The target is GMP synthase-like glutamine amidotransferase.

Target sequence: MHIHFIQHVPFESPGYILEWAQDKGFNTSFSRMYENDPFPPVASIDWLVVMGGPMGVHDEAEYPWLAGEKRYTRSAIDAGKKLLGICLGSQLIADVLGARVYKNDQKEIGWWPLQTIDTKHPLTKNFPSQFNVFHWHGDTFDLPPGATLLFSTEACKNQGYLVGTRIAALQFHMEVNESLVAQMMQHGKSELTEAPFIQEETSIFLNTLSMVPDTQLLLSRFLEAFAKL

Starting minibinder sequence: SRRLRNLKAVAEIAKFLRLARGFSYNKRDATSIMLEIFLEKLDKGNPYYKEIKRINKEFAKSTTDDEYKRLIRQLLESLEKVKV

This is the structural model for those sequences.
């Protein structure tokens, strides 16, 4: 099993997804866009995992590598590979599949309640109907054609989707640890303004310490279910 | 005002440090990053700025829970003596 990661900035790494893959004995590889890494041949990978980043999906003028990344993602979809998108990655997959990506009415930053739409679905069976998860986003998307909605929040209806059995996308972050959250806060500090769904810095850090183990456990359940689907 | 803004910043740092005292030294990088975030809210001329920044550099060098917790206690004792 070969999992390929696309990473857009050093401080939004795969986190627990990489730990899970290594614990399974899977081969892993990286395209770090900020280092101009090439993409491997699509035939050589089994999973494509697209991480988050501070870019917008349509920022091709500022980040020219986005165009090539979208083409590669399209090629992986056409080749029937498993895809998982996280935050920006979820939006990029939605865009490649023809869905609109646009500014949400509210930014979501911090640990907020997430609703599991259908606790009988194979990917989300054994999930609570509601749990807190880490958020950091200002954009959202329409569901791609044929998508099943998996998760929702009060501030943003479309938090996660599945297309067929091979394409999953999560607007939120279950892969983070304390260091990653702190780094995201450091680099995104200008976004930590007073707003209804933006948590205060101390609260974000305290919630991270108490909630990371639970969300990492749920992530491992999701990944194992998605691998079998 | 500048005085009120600095008092709020010091209070936030003290609140954070009381919680960070319960952590393992393995979380020292997260502690250090958070202190830098809070320091940006404090004027560089404030008497606590240089002391917090100096001790924050020592967190990276800590190798035991005892060293880590001692540094936090040292900061808290300094901050809790804020002048009226």
């Amino acid at each position: 099993m070969h999992i390929h990661f696309i990473q857009h900035v050093p401080f939004e790494s795969p986190g627990y997804i990489l730990e899970w893959a290594q614990d399974k004995g899977f081969n892993t590889s990286f395209s770090r866009m900020y280092e101009n890494d090439p993409f491997p041949p699509v035939a050589s990978i089994d999973w494509l995992v697209v991480m988050g980043g501070p870019m917008g999906v349509h920022d091709e003028a500022e980040y020219p590598w986005l165009a090539g990344e979208k083409r590669y993602t399209r090629s992986a979809i056409d080749a029937g590979k498993k895809l998982l998108g996280i935050c920006l990655g979820s939006q990029l997959i939605a865009d490649v599949l023809g869905a609109r990506v646009y500014k949400n009415d509210q930014k979501e930053i911090g640990w907020w309640p997430l609703q599991t739409i259908d606790t009988k679905h194979p990917l989300t069976k054994n999930f609570p109907s509601q749990f807190n998860v880490f958020h950091w986003h200002g954009d959202t998307f329409d569901l791609p054609p044929g998508a099943t909605l998996l998760f929702s929040t009060e501030a943003c209806k479309n938090q996660g989707y599945l297309v067929g059995t091979r394409i999953a996308a999560l607007q939120f972050h279950m892969e983070v640890n304390e260091s990653l959250v702190a780094q995201m806060m450091q680099h995104g500090k200008s976004e930590l303004t007073e707003a209804p769904f933006i948590q205060e810095e101390t609260s974000i850090f305290l919630n991270t310490l108490s909630m990371v183990p639970d969300t990492q456990l749920l992530l491992s359940r999701f990944l194992e279910a998605f691998a079998k689907l | 005002s500048r005085r009120l803004r600095n008092l709020k910043a010091v209070a936030e740092i003290a609140k954070f440090l009381r919680l960070a005292r319960g952590f393992s030294y393995n979380k020292r990088d997260a502690t250090s990053i958070m202190l830098e975030i809070f320091l940006e809210k404090l004027d560089k001329g404030n008497p606590y700025y240089k002391e917090i920044k100096r001790i924050n550099k020592e967190f990276a060098k800590s190798t035991t829970d005892d060293e880590y917790k001692r540094l936090i206690r040292q900061l808290l004792e300094s901050l809790e003596k804020v002048k009226v």

All structures and binding effects described here are computed predictions; none is measured.

## Variant 1: I33T

Adding I33T to the binder's second helix should make binding weaker. The edit swaps a hydrophobic side chain for a smaller, polar one, but neither design is placed reliably on the target, so contacts cannot explain the result.

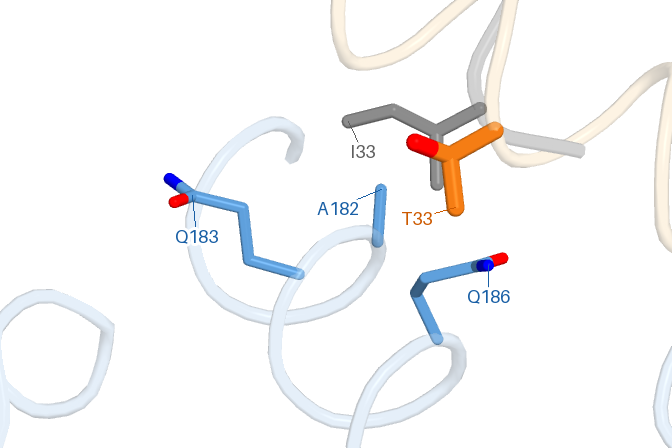
I33T with target A182, Q183 and Q186; close-ups show the old side chain in gray, the new in orange and target residues in blue. Each close-up shows one of several predicted models, with close polar atoms joined by dashes; the discussion ignores those that don't recur across predictions.

## Variant 2: A30G

Introducing A30G into the second helix is predicted to decrease affinity relative to the starting design. Glycine may loosen the helix, though there is no dependable binding position to check this against.

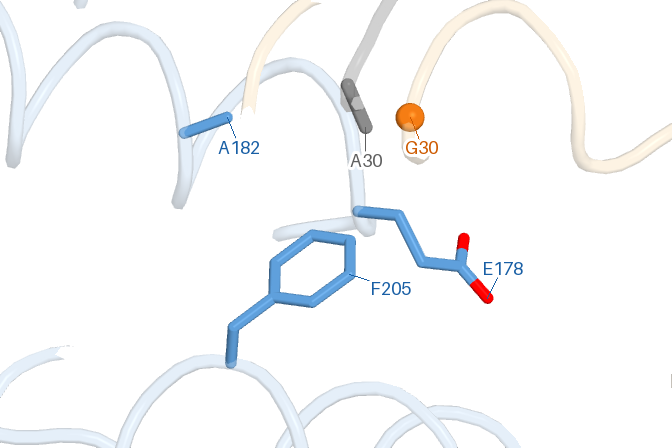
A30G with target E178, A182 and F205.

## Variant 3: F38G

The expectation is that F38G, also in the second helix, weakens binding. Removing the aromatic ring could cost packing within the binder or against the target; with docking still uncertain, the cause stays open.

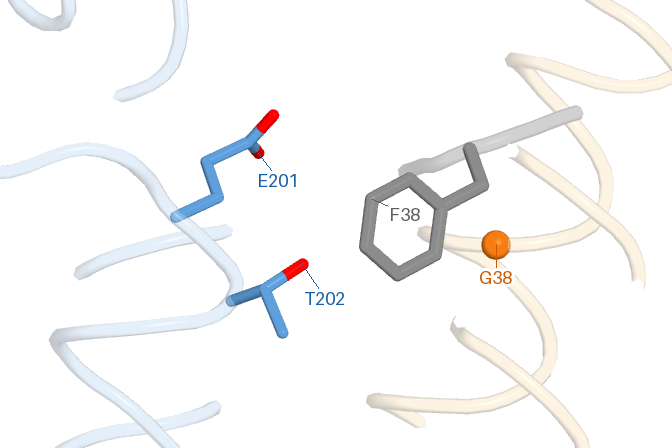
F38G with target E201 and T202.

## Variant 4: I37F

On this prediction, I37F would make binding much stronger. The binder now settles into a defined position, with this second-helix residue against target M185, Q186, K189, L192, E201 and F205. The larger ring probably fills a site formed by hydrophobic residues and the carbon stretches of polar ones. This becomes the best design so far.

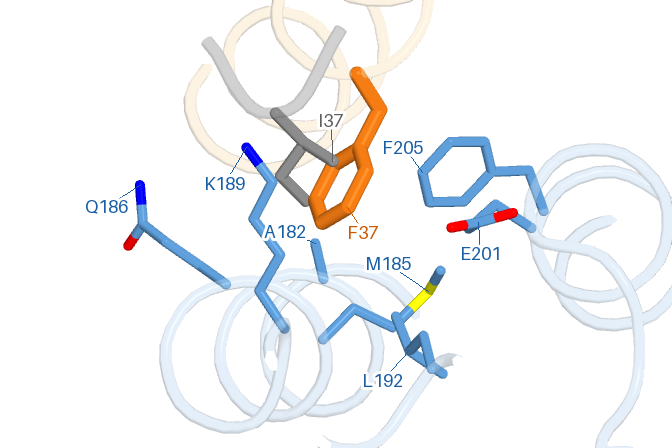
I37F with target M185, Q186, K189, L192, E201 and F205.

## Variant 5: E40I

Consider E40I, one turn further along the second helix. It is predicted to hurt binding badly. Binder E40 forms a salt bridge with target K189, which isoleucine cannot do, and the variant no longer docks convincingly. The charge pair seems to help hold the helix in place, and E40 stays.

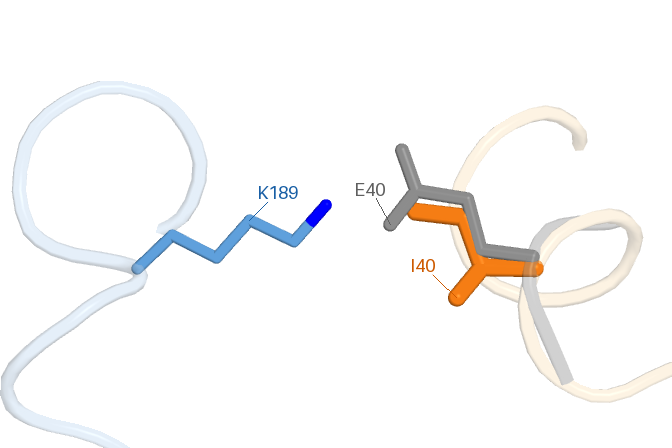
E40I with target K189, the variant laid onto the earlier design's pose.

## Variant 6: N26H

What is modeled here is N26H, and it appears to enhance binding greatly. In the binder's second helix, N26 has no lasting contact with the target, whereas H26 rests against target N177, E178 and S179. The ring plausibly supplies a second anchor.

Elsewhere, binder E12 gains a hydrogen bond to target T202 and binder F16 meets target F205, while binder L19 and F23 leave target L209. N26H joins I37F in the best design so far.

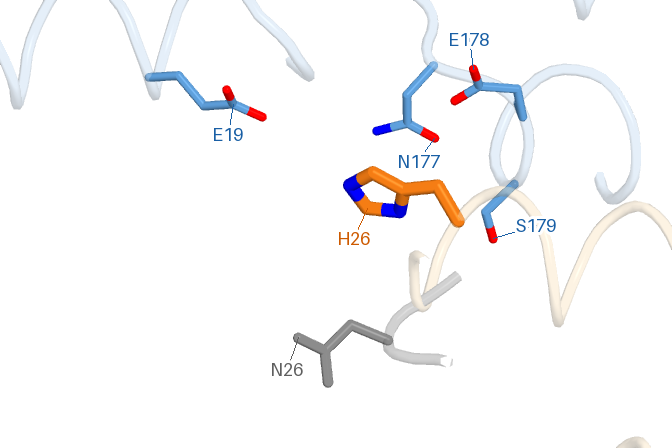
N26H with target N177, E178 and S179, the old binder laid onto the new pose.

## Variant 7: M34L

Adding M34L to the second helix should make binding weaker. Both side chains touch target F205, but with leucine present, binder F37 loses its own contact with that ring. The branched side chain may fit less well than flexible methionine. A new hydrogen bond from binder D29 to target S179 apparently fails to compensate, and M34 stays.

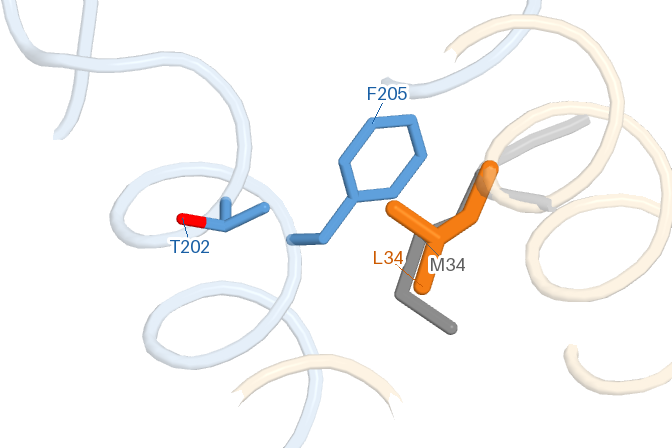
M34L with target T202 and F205.

## Variant 8: E12N, K15M and D29Q

Introducing E12N and K15M into the first helix, with D29Q in the second, sharply decreases predicted affinity. Binder E12 hydrogen-bonds to target T202 and S203, while the shorter asparagine only grazes T202. Binder M15 keeps the lysine's contact with target L206, and position 29 loses a faint one with target S179. Binder F16 also leaves target F205 and L206.

The lost hydrogen bonds and packing are plausible causes, but no edit is isolated. None is kept.

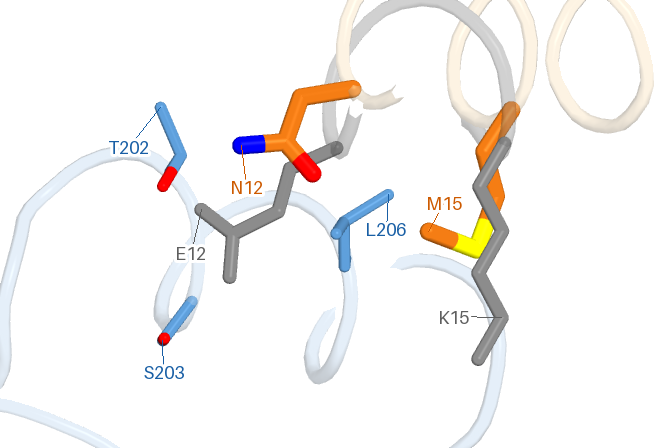
E12N and K15M with target T202, S203 and L206.

## Variant 9: K15Y, A20K and K27A

The expectation is that K15Y and A20K in the first helix, together with K27A in the second, strengthen binding. Beforehand, binder K15 touches target L206, binder A20 touches target L209, and binder K27 touches target E178 and L209. None of the replacements holds a steady contact.

Instead, the binder shifts. Its N6 and V10 reach target T202 and its L7 reaches target F205, while its E12 and F16 give up contacts there. The gain may come from this reseating of the first helix, and no single edit can be credited. All three enter the best design so far.

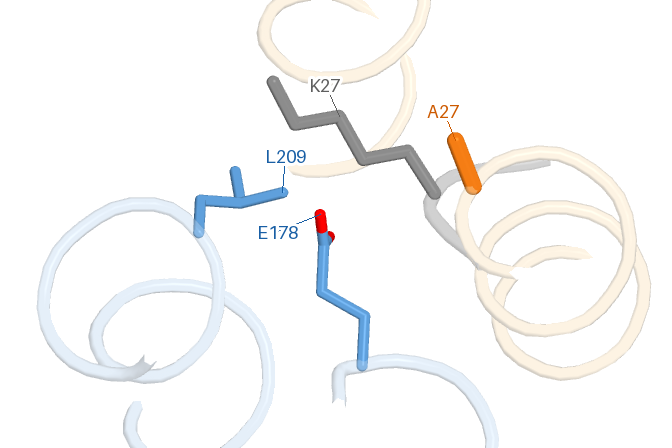
K27A with target E178 and L209.

## Variant 10: R3V, N6H and R18H

On this prediction, the first-helix edits R3V, N6H and R18H would make binding much weaker. Binder position 3 loses only glancing contacts, position 6 loosens from target T202, and position 18 loses its salt bridge with target E178. The binder moves, bringing its I13 onto target F205 and L206 as its L7 and V10 lose packing. Either the missing charge pair or the move could be responsible. The edits are dropped.

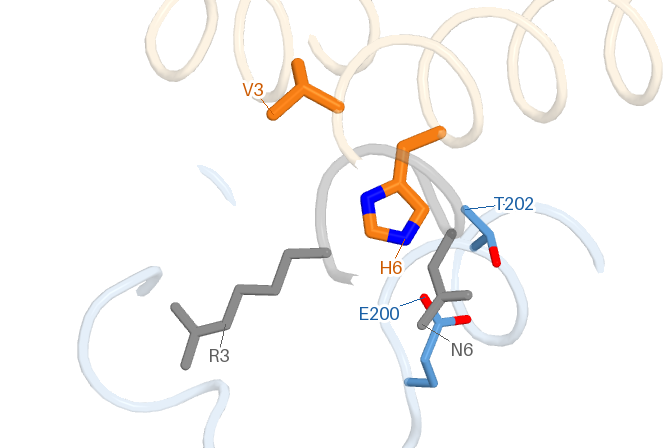
R3V and N6H with target E200 and T202, the old binder laid onto the new pose.

## Variant 11: R3E, R18E and M34G

Consider R3E and R18E in the first helix, with M34G in the second. Together they are predicted to hurt binding severely. Binder R3 skims target E194, E200 and T202, and binder R18 pairs with target E178. Neither glutamate keeps those contacts, perhaps because like charges repel. Glycine retains little of methionine's contact with target F205, and binder L7 and V10 leave that ring too. These effects cannot be separated, and nothing carries forward.

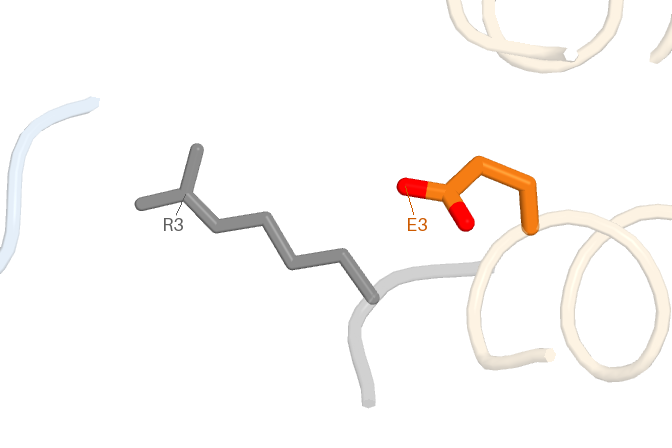
R3E, the old binder laid onto the new pose, with no target residue near enough to draw.

## Variant 12: L7R

What is modeled here is L7R in the first helix, and it appears to impair binding greatly. Leucine lies against target F205, while arginine finds no stable partner. The binder shifts, its N6 and V10 lose target T202, and its E12 ends up near the like-charged target E200. This suggests that hydrophobic contact at position 7 helps seat the helix. L7 stays.

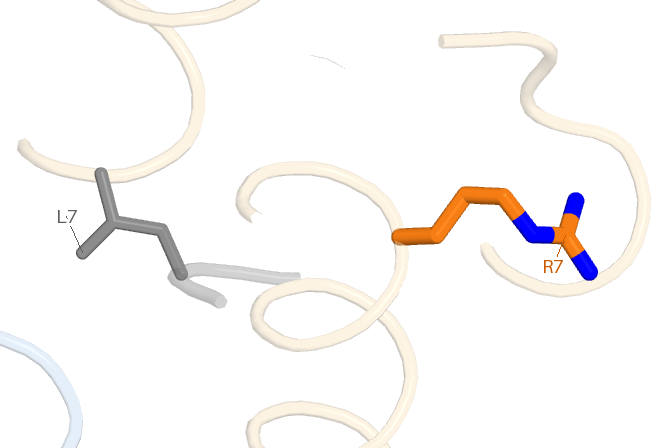
L7R, the old binder laid onto the new pose, with no target residue near enough to draw.

## Variant 13: F37Y

Adding F37Y to the second helix should make binding much weaker. Tyrosine keeps contact with target M185, K189, E201 and F205 and adds a hydrogen bond to the M185 backbone, but loses target Q186. Accommodating the hydroxyl and stripping its water may cost more than the bond returns, although the contacts alone do not explain so large a drop. F37 stays.

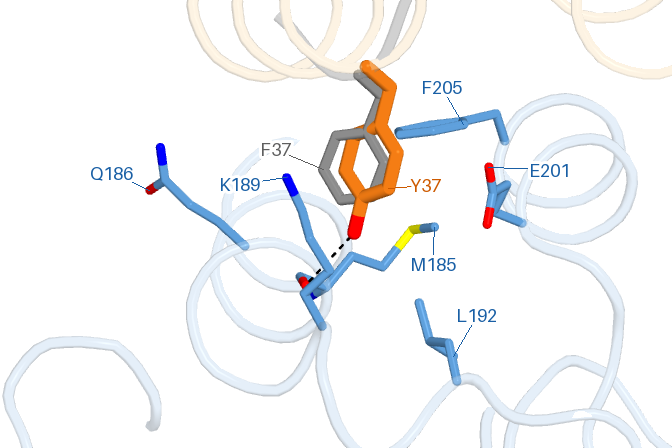
F37Y with target M185, Q186, K189, L192, E201 and F205.

## Variant 14: V10I, A30S and M34L

Introducing V10I into the first helix, with A30S and M34L in the second, greatly decreases predicted affinity. Beforehand, binder V10 nestles among target T202, F205 and L206, binder A30 meets target E178, and binder M34 meets target F205. The variant has no reliable placement. M34L is unfavorable alone in an earlier design, and extra bulk at position 10 or polarity at position 30 may add to that. None is kept.

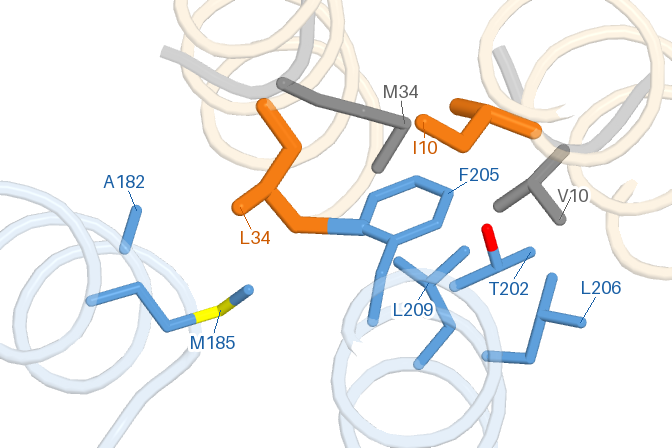
V10I and M34L with target M185, T202, F205, L206 and L209.

## Variant 15: A14G, I33H and F37L

The expectation is that A14G in the first helix, with I33H and F37L in the second, weakens binding greatly. All three replace packed nonpolar residues: binder A14 on target L209, binder I33 on target A182, Q183 and Q186, and binder F37 in the site around target M185. Docking becomes uncertain, possibly through lost hydrophobic surface, but each edit's share is unknown. The edits are dropped.

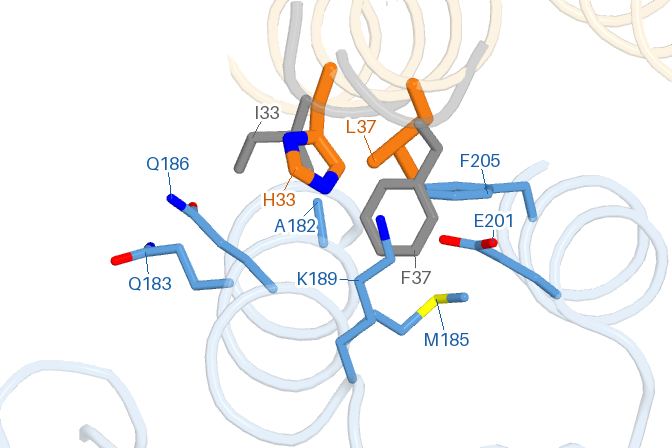
F37L and I33H with target A182, Q183, M185, Q186 and F205.

## Variant 16: N6S

On this prediction, N6S would leave binding about the same. Both small polar side chains touch target T202 from the first helix, so the contact does not seem to require asparagine's amide. The best design so far keeps N6.

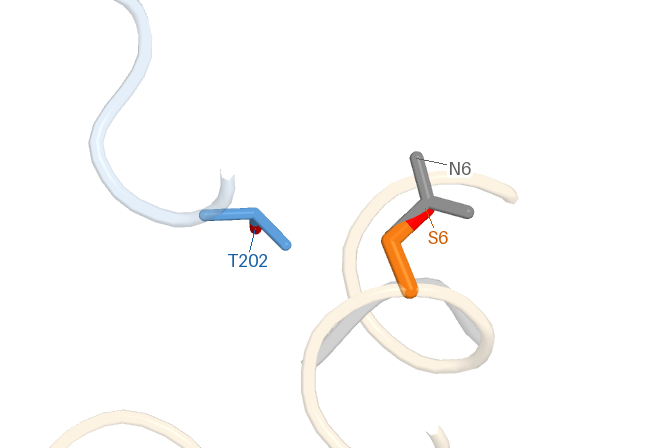
N6S with target T202.

## Variant 17: L7E

Consider L7E in the first helix. It is predicted to hurt binding badly and is not kept. As with arginine, contact with target F205 disappears, the binder shifts, and its E12 approaches target E200. Since opposite charges fare alike, the likely cause is the loss of leucine's hydrophobic packing.

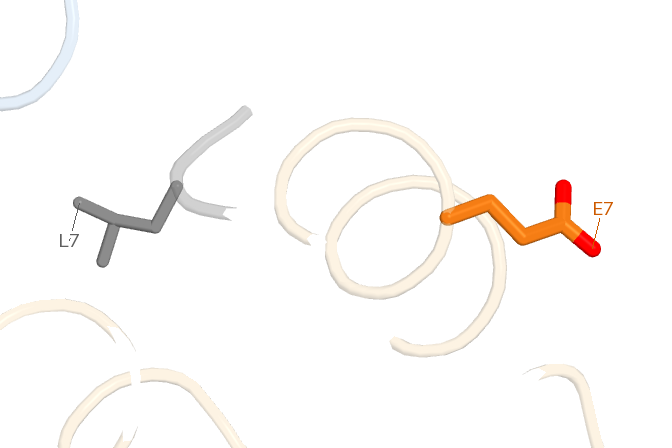
L7E, the old binder laid onto the new pose, with no target residue near enough to draw.

## Final design

The overall best is variant 9, which carries K15Y, A20K, N26H, K27A and I37F. It has a confidently modeled interface and is predicted to bind far better than the starting design.

Final sequence: SRRLRNLKAVAEIAYFLRLKRGFSYHARDATSIMLEFFLEKLDKGNPYYKEIKRINKEFAKSTTDDEYKRLIRQLLESLEKVKV

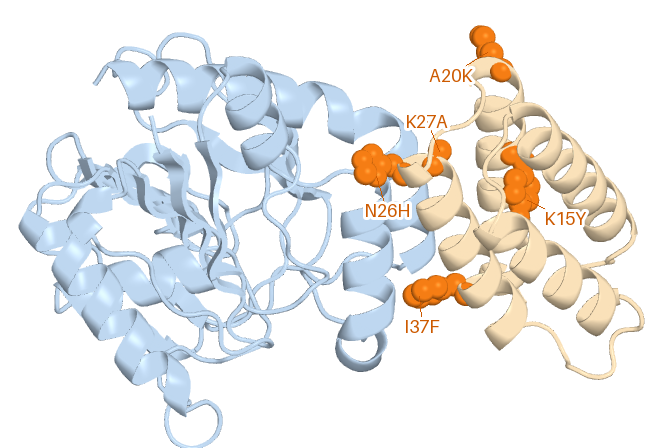
The whole final complex, with the target in pale blue, the binder in pale orange and side chains that differ from the start as orange spheres.

## What the predictions favor

The predictions favor two binder helices meeting over target F205. On the second helix, the clearest preferences are phenylalanine at position 37, beside target M185 and F205, and histidine at 26, which hydrogen-bonds to target N177 in the final design. Flexible methionine at 34 and glutamate at 40, opposite target K189, support them. On the first helix, position 7 favors hydrophobic leucine, while position 6 accepts either asparagine or serine.

Evidence for the binder's nonpolar V10, A14, A30 and I33, and for its R18 opposite target E178, is less direct, coming from combined edits or uncertain placements. Binder E36 hydrogen-bonds to target Q186 and binder K41 pairs with target E201, but neither is tested.

The predictions argue against charge at binder position 7, tyrosine at 37, leucine at 34, threonine at 33, glycine at 30 or 38, and losing the salt bridge at 40.